Client: Which surface does this binder cover? The target is an ECF-subfamily RNA polymerase sigma-70 factor from Lentzea, possibly just one domain of it.

Target: MEEFSVVYRECYPRVLAYAASHAGSRLAEDITSETFTIAWRKSGQMPSNALPWLLGIARNLVRAAHRQTTTYELTDFPADDDFAVIELRAALSSLSEADQEVLTLIAWHGLAAAEAAQVLGCTTATFFVRLHRARRRLQAALWTPKFDSARESWKTS

Starting binder: MREKRPMTKEEREFFERVFERVEKVAKRAARELKEGLLSERIEEYLMLYHIYLQYYLDDFPDPDSEDDEDPLYKRAKKLRDRFFRLLERRRR

The predicted pose of the binder on its target:
Amino acid sequence: MEEFSVVYRECYPRVLAYAASHAGSRLAEDITSETFTIAWRKSGQMPSNALPWLLGIARNLVRAAHRQTTTYELTDFPADDDFAVIELRAALSSLSEADQEVLTLIAWHGLAAAEAAQVLGCTTATFFVRLHRARRRLQAALWTPKFDSARESWKTS
Amino acid sequence: MREKRPMTKEEREFFERVFERVEKVAKRAARELKEGLLSERIEEYLMLYHIYLQYYLDDFPDPDSEDDEDPLYKRAKKLRDRFFRLLERRRR
């Protein structure tokens, strides 16, 4: 009980940031609250490094939220977005959701590879395979010849 | 692991432009946090650009070579550290 209170205080901001990044600010507090409700009910299973375990719970809630809201909140292209942001977003969005998730877990949440693997429910070796594959696909999306004119415009900005 | 290859001139120019944009957006984010509100748009740009920054750091520099002294690599490490400091401030 006292250990759970420490985990709650230390991990709450990290779970909230994860939920905001993957489900949006509107749902972030609800997903975070439910994550800790589930974690409390399962506190006998809590590992010593609780953060990846908590993010695994949050991930399941994020995925459930996406299935219930099937309409993408596609941003209209804001009039003042520069071309570089559009190109980079398009390259990332062209990848599968699984590839995007692997890339964002490393880049956004400060997780070690073993921690990210735990969030995804796979081995660390499998995570590295997925990460390297996702990065090769991102490279291909960025340097495909069909975007040469767009990249030339980007250079002049 | 993976075979090392030299970065092409095009790739280097691409990452130089990305790092310039990260710097501009990070400066804007710092100002917004000082004013008490980080806009969703600036946060989205930070998160997007950081995917490419981390990709650079993981896939291109060779830690056993002169890349540790490369100005581009030093710039990238500074930007990564700044990104995580800004995220810590966001949580407060």

Consultant: A largely helical face, with the hydrophobic L88, L92 and W108 between an acidic loop, D80 to D82, and a helix carrying R135, Q139 and W143. The binder's second helix makes most of the contacts. All structures and binding effects here are computed, not measured. Swaps are always in the binder, and the partners they touch belong to the target. Each trial is compared with the parent, the best design so far.

Client: The first trial is L48Y. The binder's leucine lies against the target's L88 and R89.

Consultant: The modelled interface deteriorates, and the binder has no reliable placement. The larger ring may not fit in this arrangement, but there are no trustworthy contacts to check.

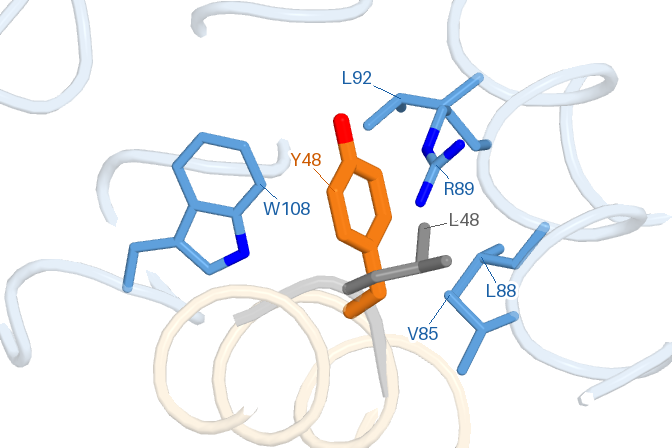
L48Y near V85, L88, R89, L92 and W108, with the old side chain gray, the new one orange and target residues blue. Dashes in these pictures mark polar contacts in a single prediction; the discussion ignores those that don't recur across predictions.

Client: What about D59Y? The aspartate forms a salt bridge with R135.

Consultant: That variant is less likely to bind, by the model, and its position is uncertain. Tyrosine cannot supply the negative charge, which may matter in this parent.

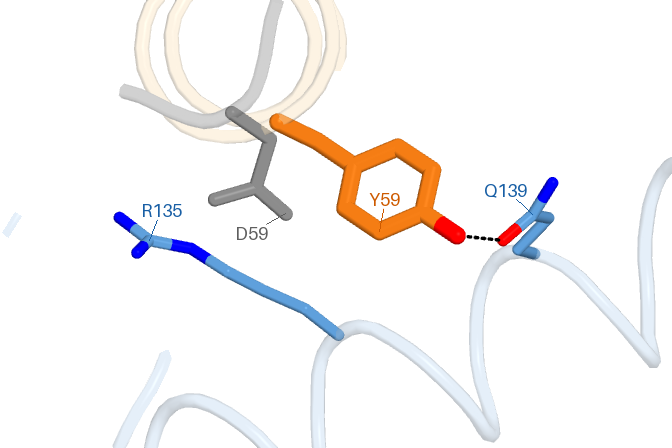
D59Y beside the target's R135 and Q139.

Client: And H50N, where histidine hydrogen-bonds to the backbone of A107?

Consultant: The predicted interface is about as good as before. Asparagine keeps the bond, suggesting that a smaller polar group can do the job. The parent stays.

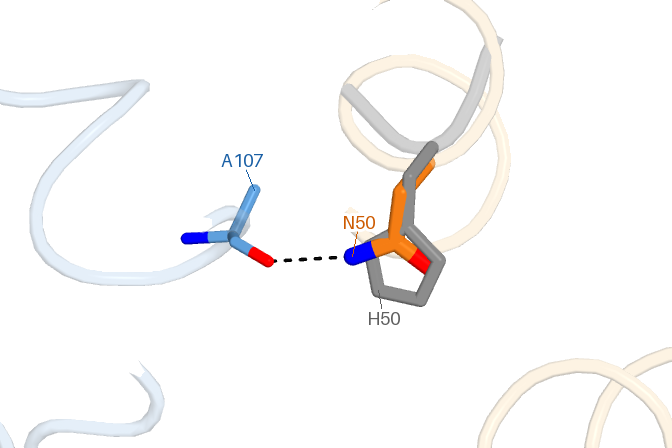
H50N with the target's A107.

Client: Next come E40R, M47V and I51F together. E40 grazes S25, M47 rests on W108 with a backbone hydrogen bond, and I51 contacts L92 and W108.

Consultant: They are expected to hurt badly, and no dependable complex emerges. A short, branched valine and a bulky phenylalanine might disturb the fit around W108, though the charge reversal could also contribute.

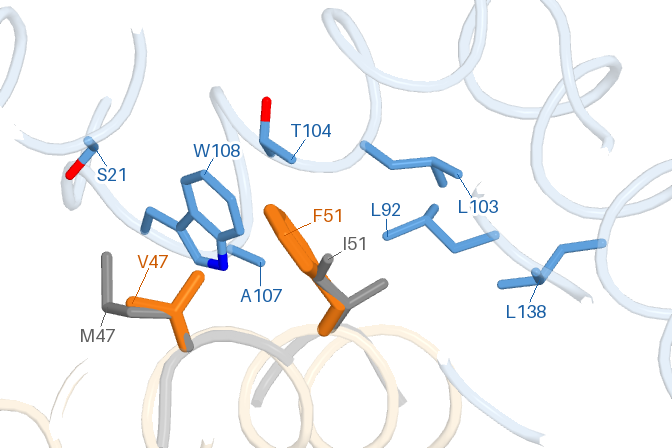
I51F and M47V laid onto the earlier pose, near L92, L103, A107 and W108.

Client: How do R17H, Y45H and Y49R fare? The binder's R17 has no steady partner. Y45 hydrogen-bonds to D81 and touches V85, while Y49 covers V85 and L88.

Consultant: The modelled interface deteriorates sharply, leaving the binding geometry unresolved. Putting a charge against hydrophobic V85 and L88 is a plausible cost, but no swap is isolated.

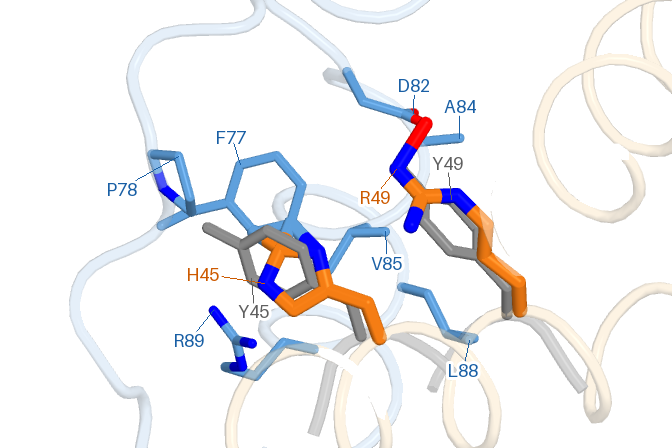
Y49R and Y45H near D82, A84, V85 and L88.

Client: Take Y55V, replacing a tyrosine that leans on R135 and Q139.

Consultant: The modelled interface improves, making this the new parent. Valine contacts L138, Q139 and W143, and the binder shifts. Its E11 and F14 leave W143 and now touch F147, while its Y45 loses the bond to D81. The smaller side chain probably lets the helix settle differently against the target.

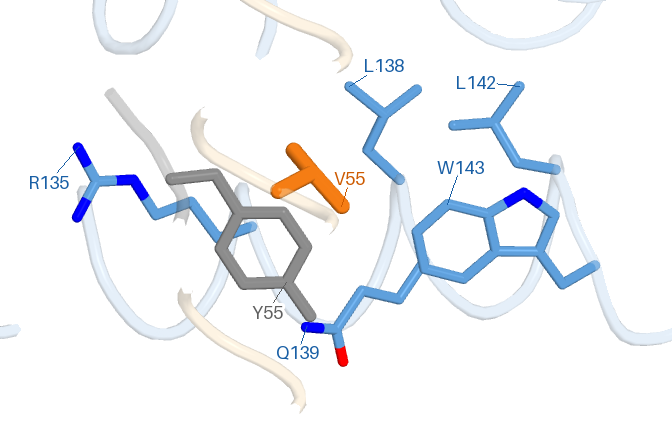
Y55V among R135, L138, Q139, L142 and W143.

Client: On that parent, what about E3F with F14L? E3 brushes W154, and the binder's F14 sits against K146 and F147.

Consultant: Predicted binding hardly changes, so neither is kept. F3 finds no lasting partner, and L14 holds F147 but not K146. Leucine apparently preserves enough hydrophobic contact.

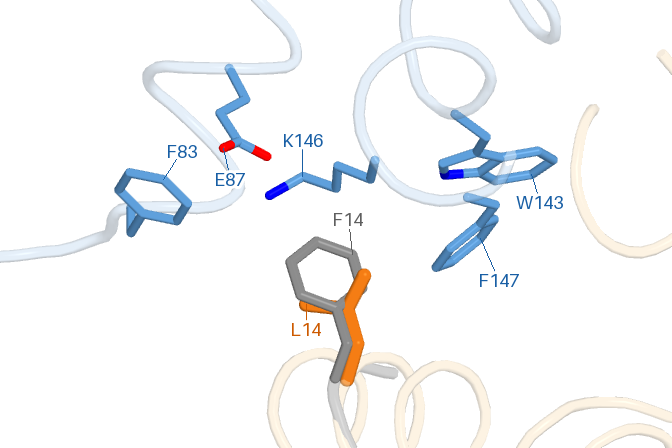
F14L near F83, E87, K146 and F147.

Client: Consider F14Y, Y45K and L48Y. F14 touches K146 and F147, Y45 now touches F77, D82 and V85, and L48 meets L88 and R89.

Consultant: This combination is more likely to bind, by the model, and all three carry forward. Y14 adds packing on F83 and a hydrogen bond to E87. K45 makes salt bridges with D80 and D81, a natural match for that acidic loop. Y48 extends its reach to L92 and W108. L48Y alone was unfavorable in the starting design, so the shifted pose or its companion swaps may accommodate it. The credit cannot be divided.

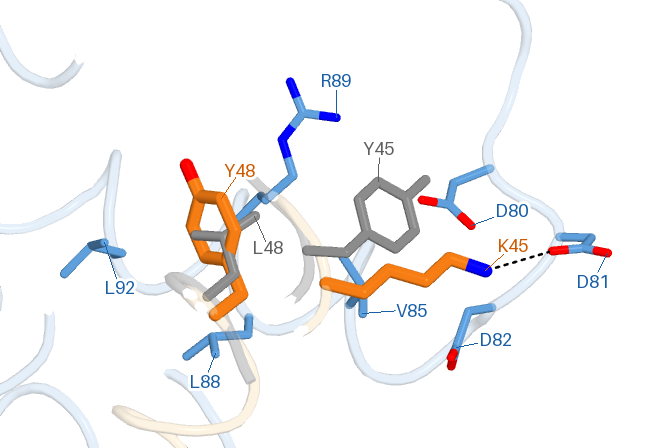
L48Y and Y45K near D80, D81, V85, L88, R89 and L92.

Client: Does E3R do anything? The glutamate has no consistent target contact.

Consultant: It is expected to be neutral and is not adopted. Arginine finds no partner either, so this loop position probably contributes little.

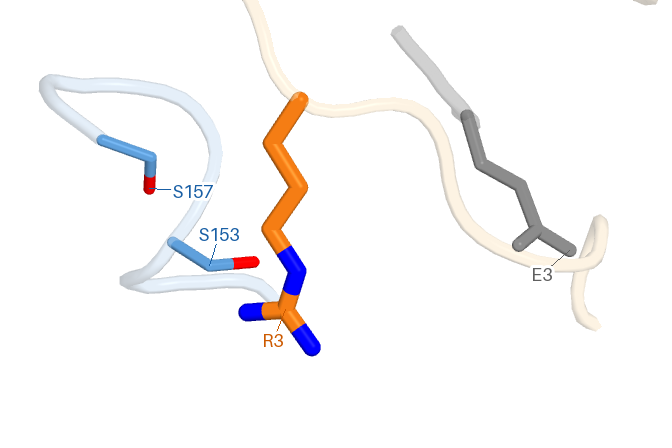
E3R near S153 and S157, with the old binder laid onto the new pose.

Client: Then R41A and F60I. R41 pairs with D80, and F60 lies on W143 and R151.

Consultant: The modelled interface holds roughly level, and the parent remains. Neither replacement keeps steady contact, but the binder's K45 gains a salt bridge with D82. That may compensate, or the lost contacts may be peripheral.

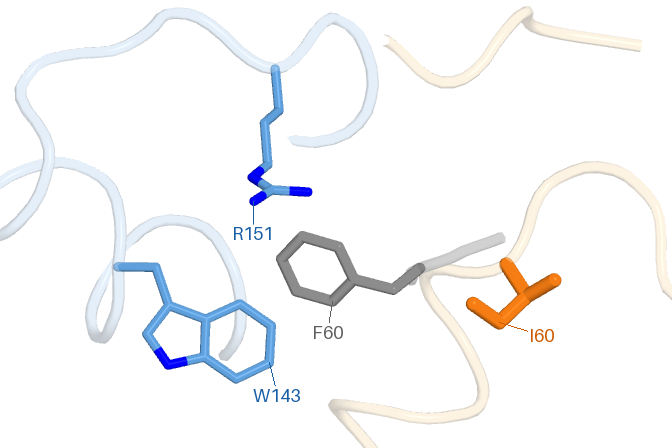
F60I with the target's W143 and R151.

Client: What happens with F15L, Y48P and Y52R? F15 touches W143 and F147. Y48 spans L88, R89, L92 and W108. Y52 contacts L88, L142 and W143, hydrogen-bonding to that tryptophan.

Consultant: The design is far less likely to bind, by the model, with no credible docking arrangement. Three aromatic rings go at once. Proline may also distort the helix, and arginine would bring charge into hydrophobic surroundings.

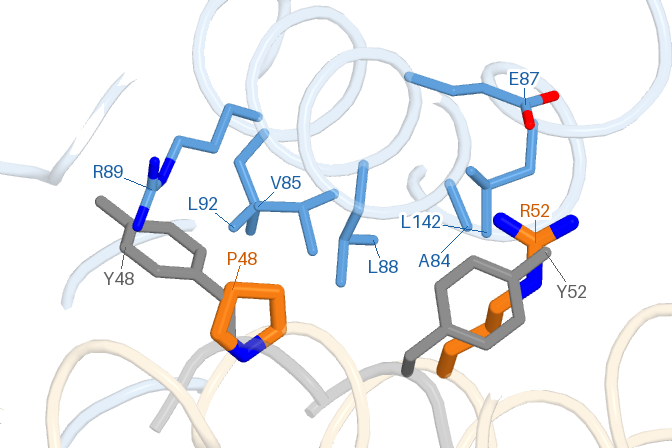
Y52R and Y48P near V85, L88, R89, L92 and L142.

Client: And V25R, R41Y and K45R? V25 just reaches D82, R41 pairs with D80, and K45 bridges to D80 and D81 while touching V85.

Consultant: Together they are expected to hurt greatly. The binder shifts, R25 only skims D82, Y41 meets Y72, and R45 has no stable partner. The binder's M47 also loses its backbone bond to W108. Losing the salt bridges from both 41 and 45 may explain the drop, since the earlier variant lacking only R41's bridge held up.

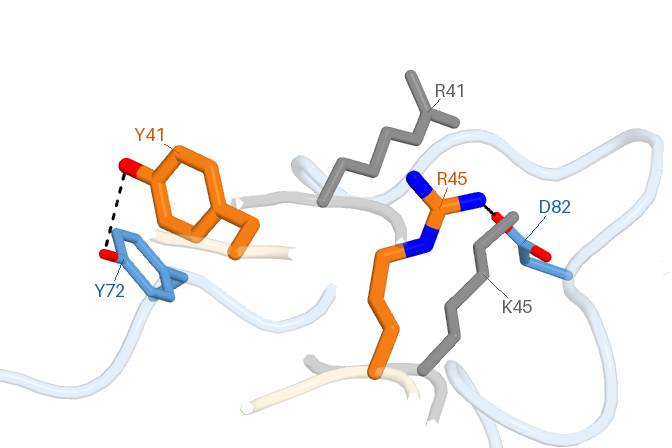
R41Y and K45R near Y72 and D82, with the old binder laid onto the new pose.

Client: Now V18Y, Y56M and R90K. V18 rests on F83 and A84, Y56 on W143, and R90 hydrogen-bonds to the W108 backbone.

Consultant: Here the modelled interface deteriorates. Y18 keeps only A84, M56 stays on W143, and K90 loses the bond, barely reaching A17. The binder's Y14 also lets go of F83 and E87, so the bulkier residue at 18 may be disturbing its neighbor.

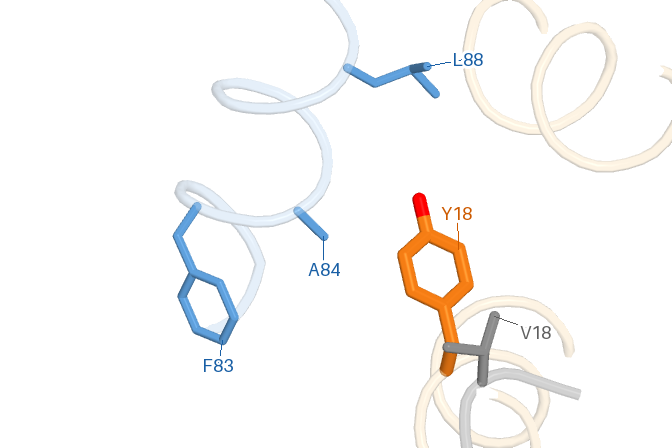
V18Y beside F83, A84 and L88.

Client: How about Y52I, D59I and R91E? Y52 contacts L88 and L142 and bonds to W143. D59 now touches Q139 and W143. R91 bonds to the W108 backbone and touches H109 and the like-charged target R14.

Consultant: Binding becomes much less likely, by the model. The pose moves, I52 scarcely reaches L88 and L142, I59 meets R136 and Q139, and E91 loses steady contact despite its complementary charge. Isoleucine may leave the tyrosine's space unfilled, although the other swaps could share the blame.

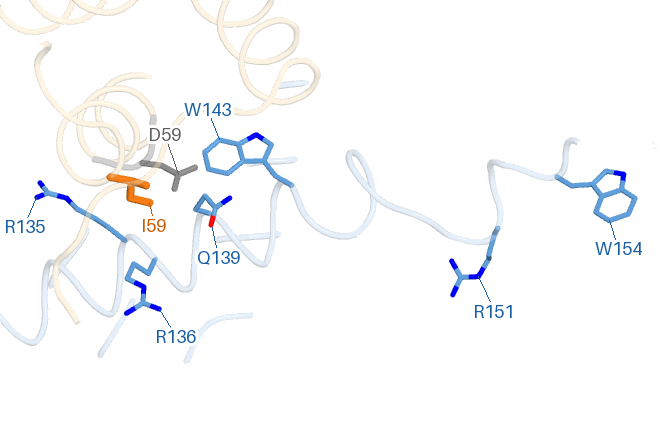
D59I near R135, R136, Q139 and W143.

Client: What of R5E, K45Q and M47F? R5 lies against the like-charged R151, K45 pairs with D80 and D81, and M47 contacts W108.

Consultant: The set is expected to hurt. E5 only grazes R151, and F47 retains the packing and backbone bond at W108. Q45 touches F77 and V85 and hydrogen-bonds to D82, while the binder's Y49 loses D82. Giving up lysine's salt bridges is a plausible cause.

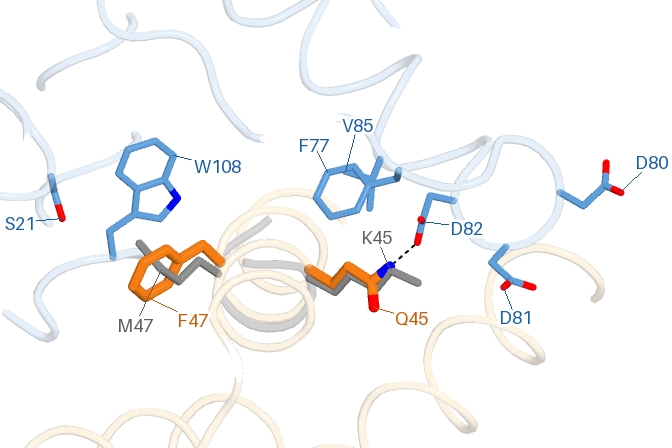
K45Q and M47F near F77, D80, D81, D82, V85 and W108.

Client: Suppose we pair I51L with D59Y. I51 now sits on A107 and W108, and D59 on Q139 and W143.

Consultant: The modelled interface improves, and both swaps enter the parent. L51 reaches a hydrophobic pocket of L88, L92, L103, A107 and L138, perhaps because leucine branches farther from the backbone. Y59 keeps Q139 and W143. Unlike in the starting design, D59 had no salt bridge to surrender, which may explain why tyrosine is now acceptable. Neither swap is tested alone on this parent.

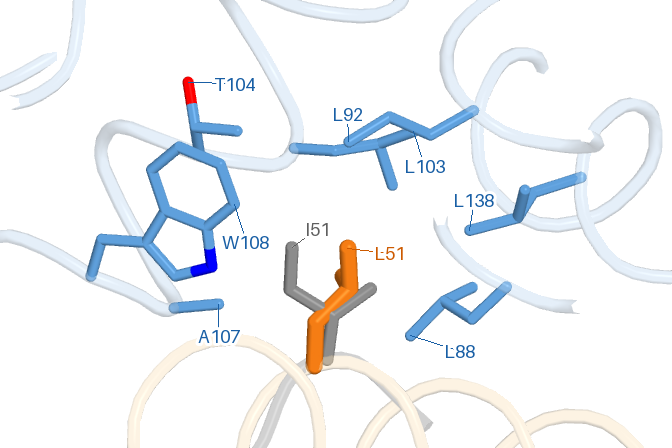
I51L among L88, L92, L103, A107, W108 and L138.

Client: And M47L? Methionine packs against W108 and hydrogen-bonds to it through the backbone.

Consultant: By the model, it is about equally likely to bind, so methionine stays. Leucine preserves both interactions, as seems reasonable for a similarly sized hydrophobic residue.

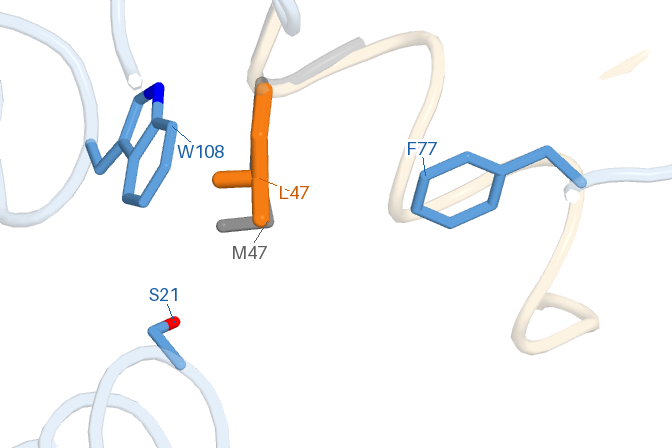
M47L near S21, F77 and W108.

Client: What about Y56A with F84W? Y56 touches W143, and the binder's F84 lightly brushes G110.

Consultant: The modelled interface is essentially level, and the parent stands. A56 still touches W143, and W84 contacts H109 and G110, while the binder's R90 loses its bond to W108. Gains and losses may cancel.

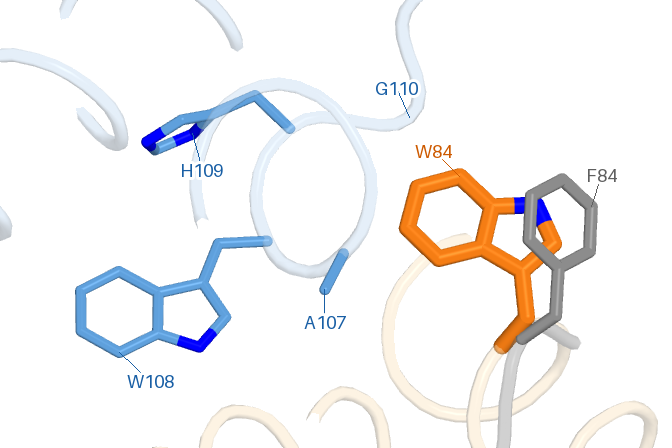
F84W near A107, W108, H109 and G110.

Client: Which design comes out best overall?

Consultant: The one carrying F14Y, Y45K, L48Y, I51L, Y55V and D59Y. It is far more likely to bind than the start, by the model, and its interface is predicted with confidence.

Final binder: MREKRPMTKEEREYFERVFERVEKVAKRAARELKEGLLSERIEEKLMYYHLYLQVYLDYFPDPDSEDDEDPLYKRAKKLRDRFFRLLERRRR

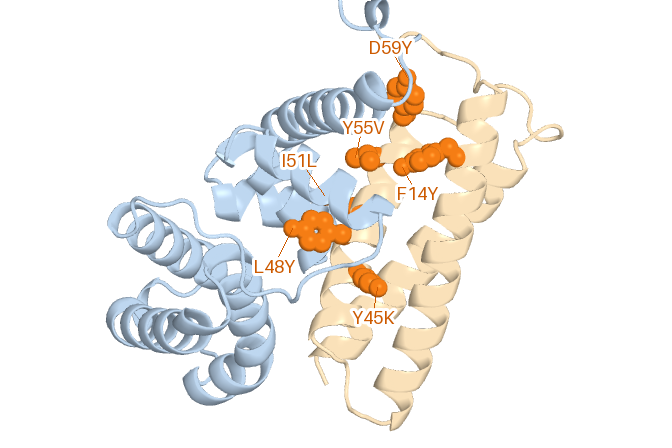
The final complex, with the target pale blue, the binder pale orange and side chains that differ from the start shown as orange spheres.

Client: So what does this target want from a binder?

Consultant: The predictions favor a helix with a closely fitted hydrophobic face. On the binder, that means leucine at 51 for the pocket around L92 and L103, tyrosines at 48 and 52 over L88, and a compact valine at 55 near W143, the only gain traced to a single swap. Around that core, they favor lysine at 45 for the acidic loop, tyrosine at 14 for E87 and F147, and tyrosine at 59 against Q139 and W143. Methionine or leucine serves at 47 beside W108, and a hydrogen-bond donor at 50 suits the A107 backbone.

They argue against charge or proline in the hydrophobic face, shrinking 52, enlarging 18 and giving up the salt bridges at 45, though these warnings come from combined swaps. Context matters too: tyrosines at 48 and 59 were each predicted to hurt the starting design, and appeared in improved designs only after the pose shifted and alongside other changes.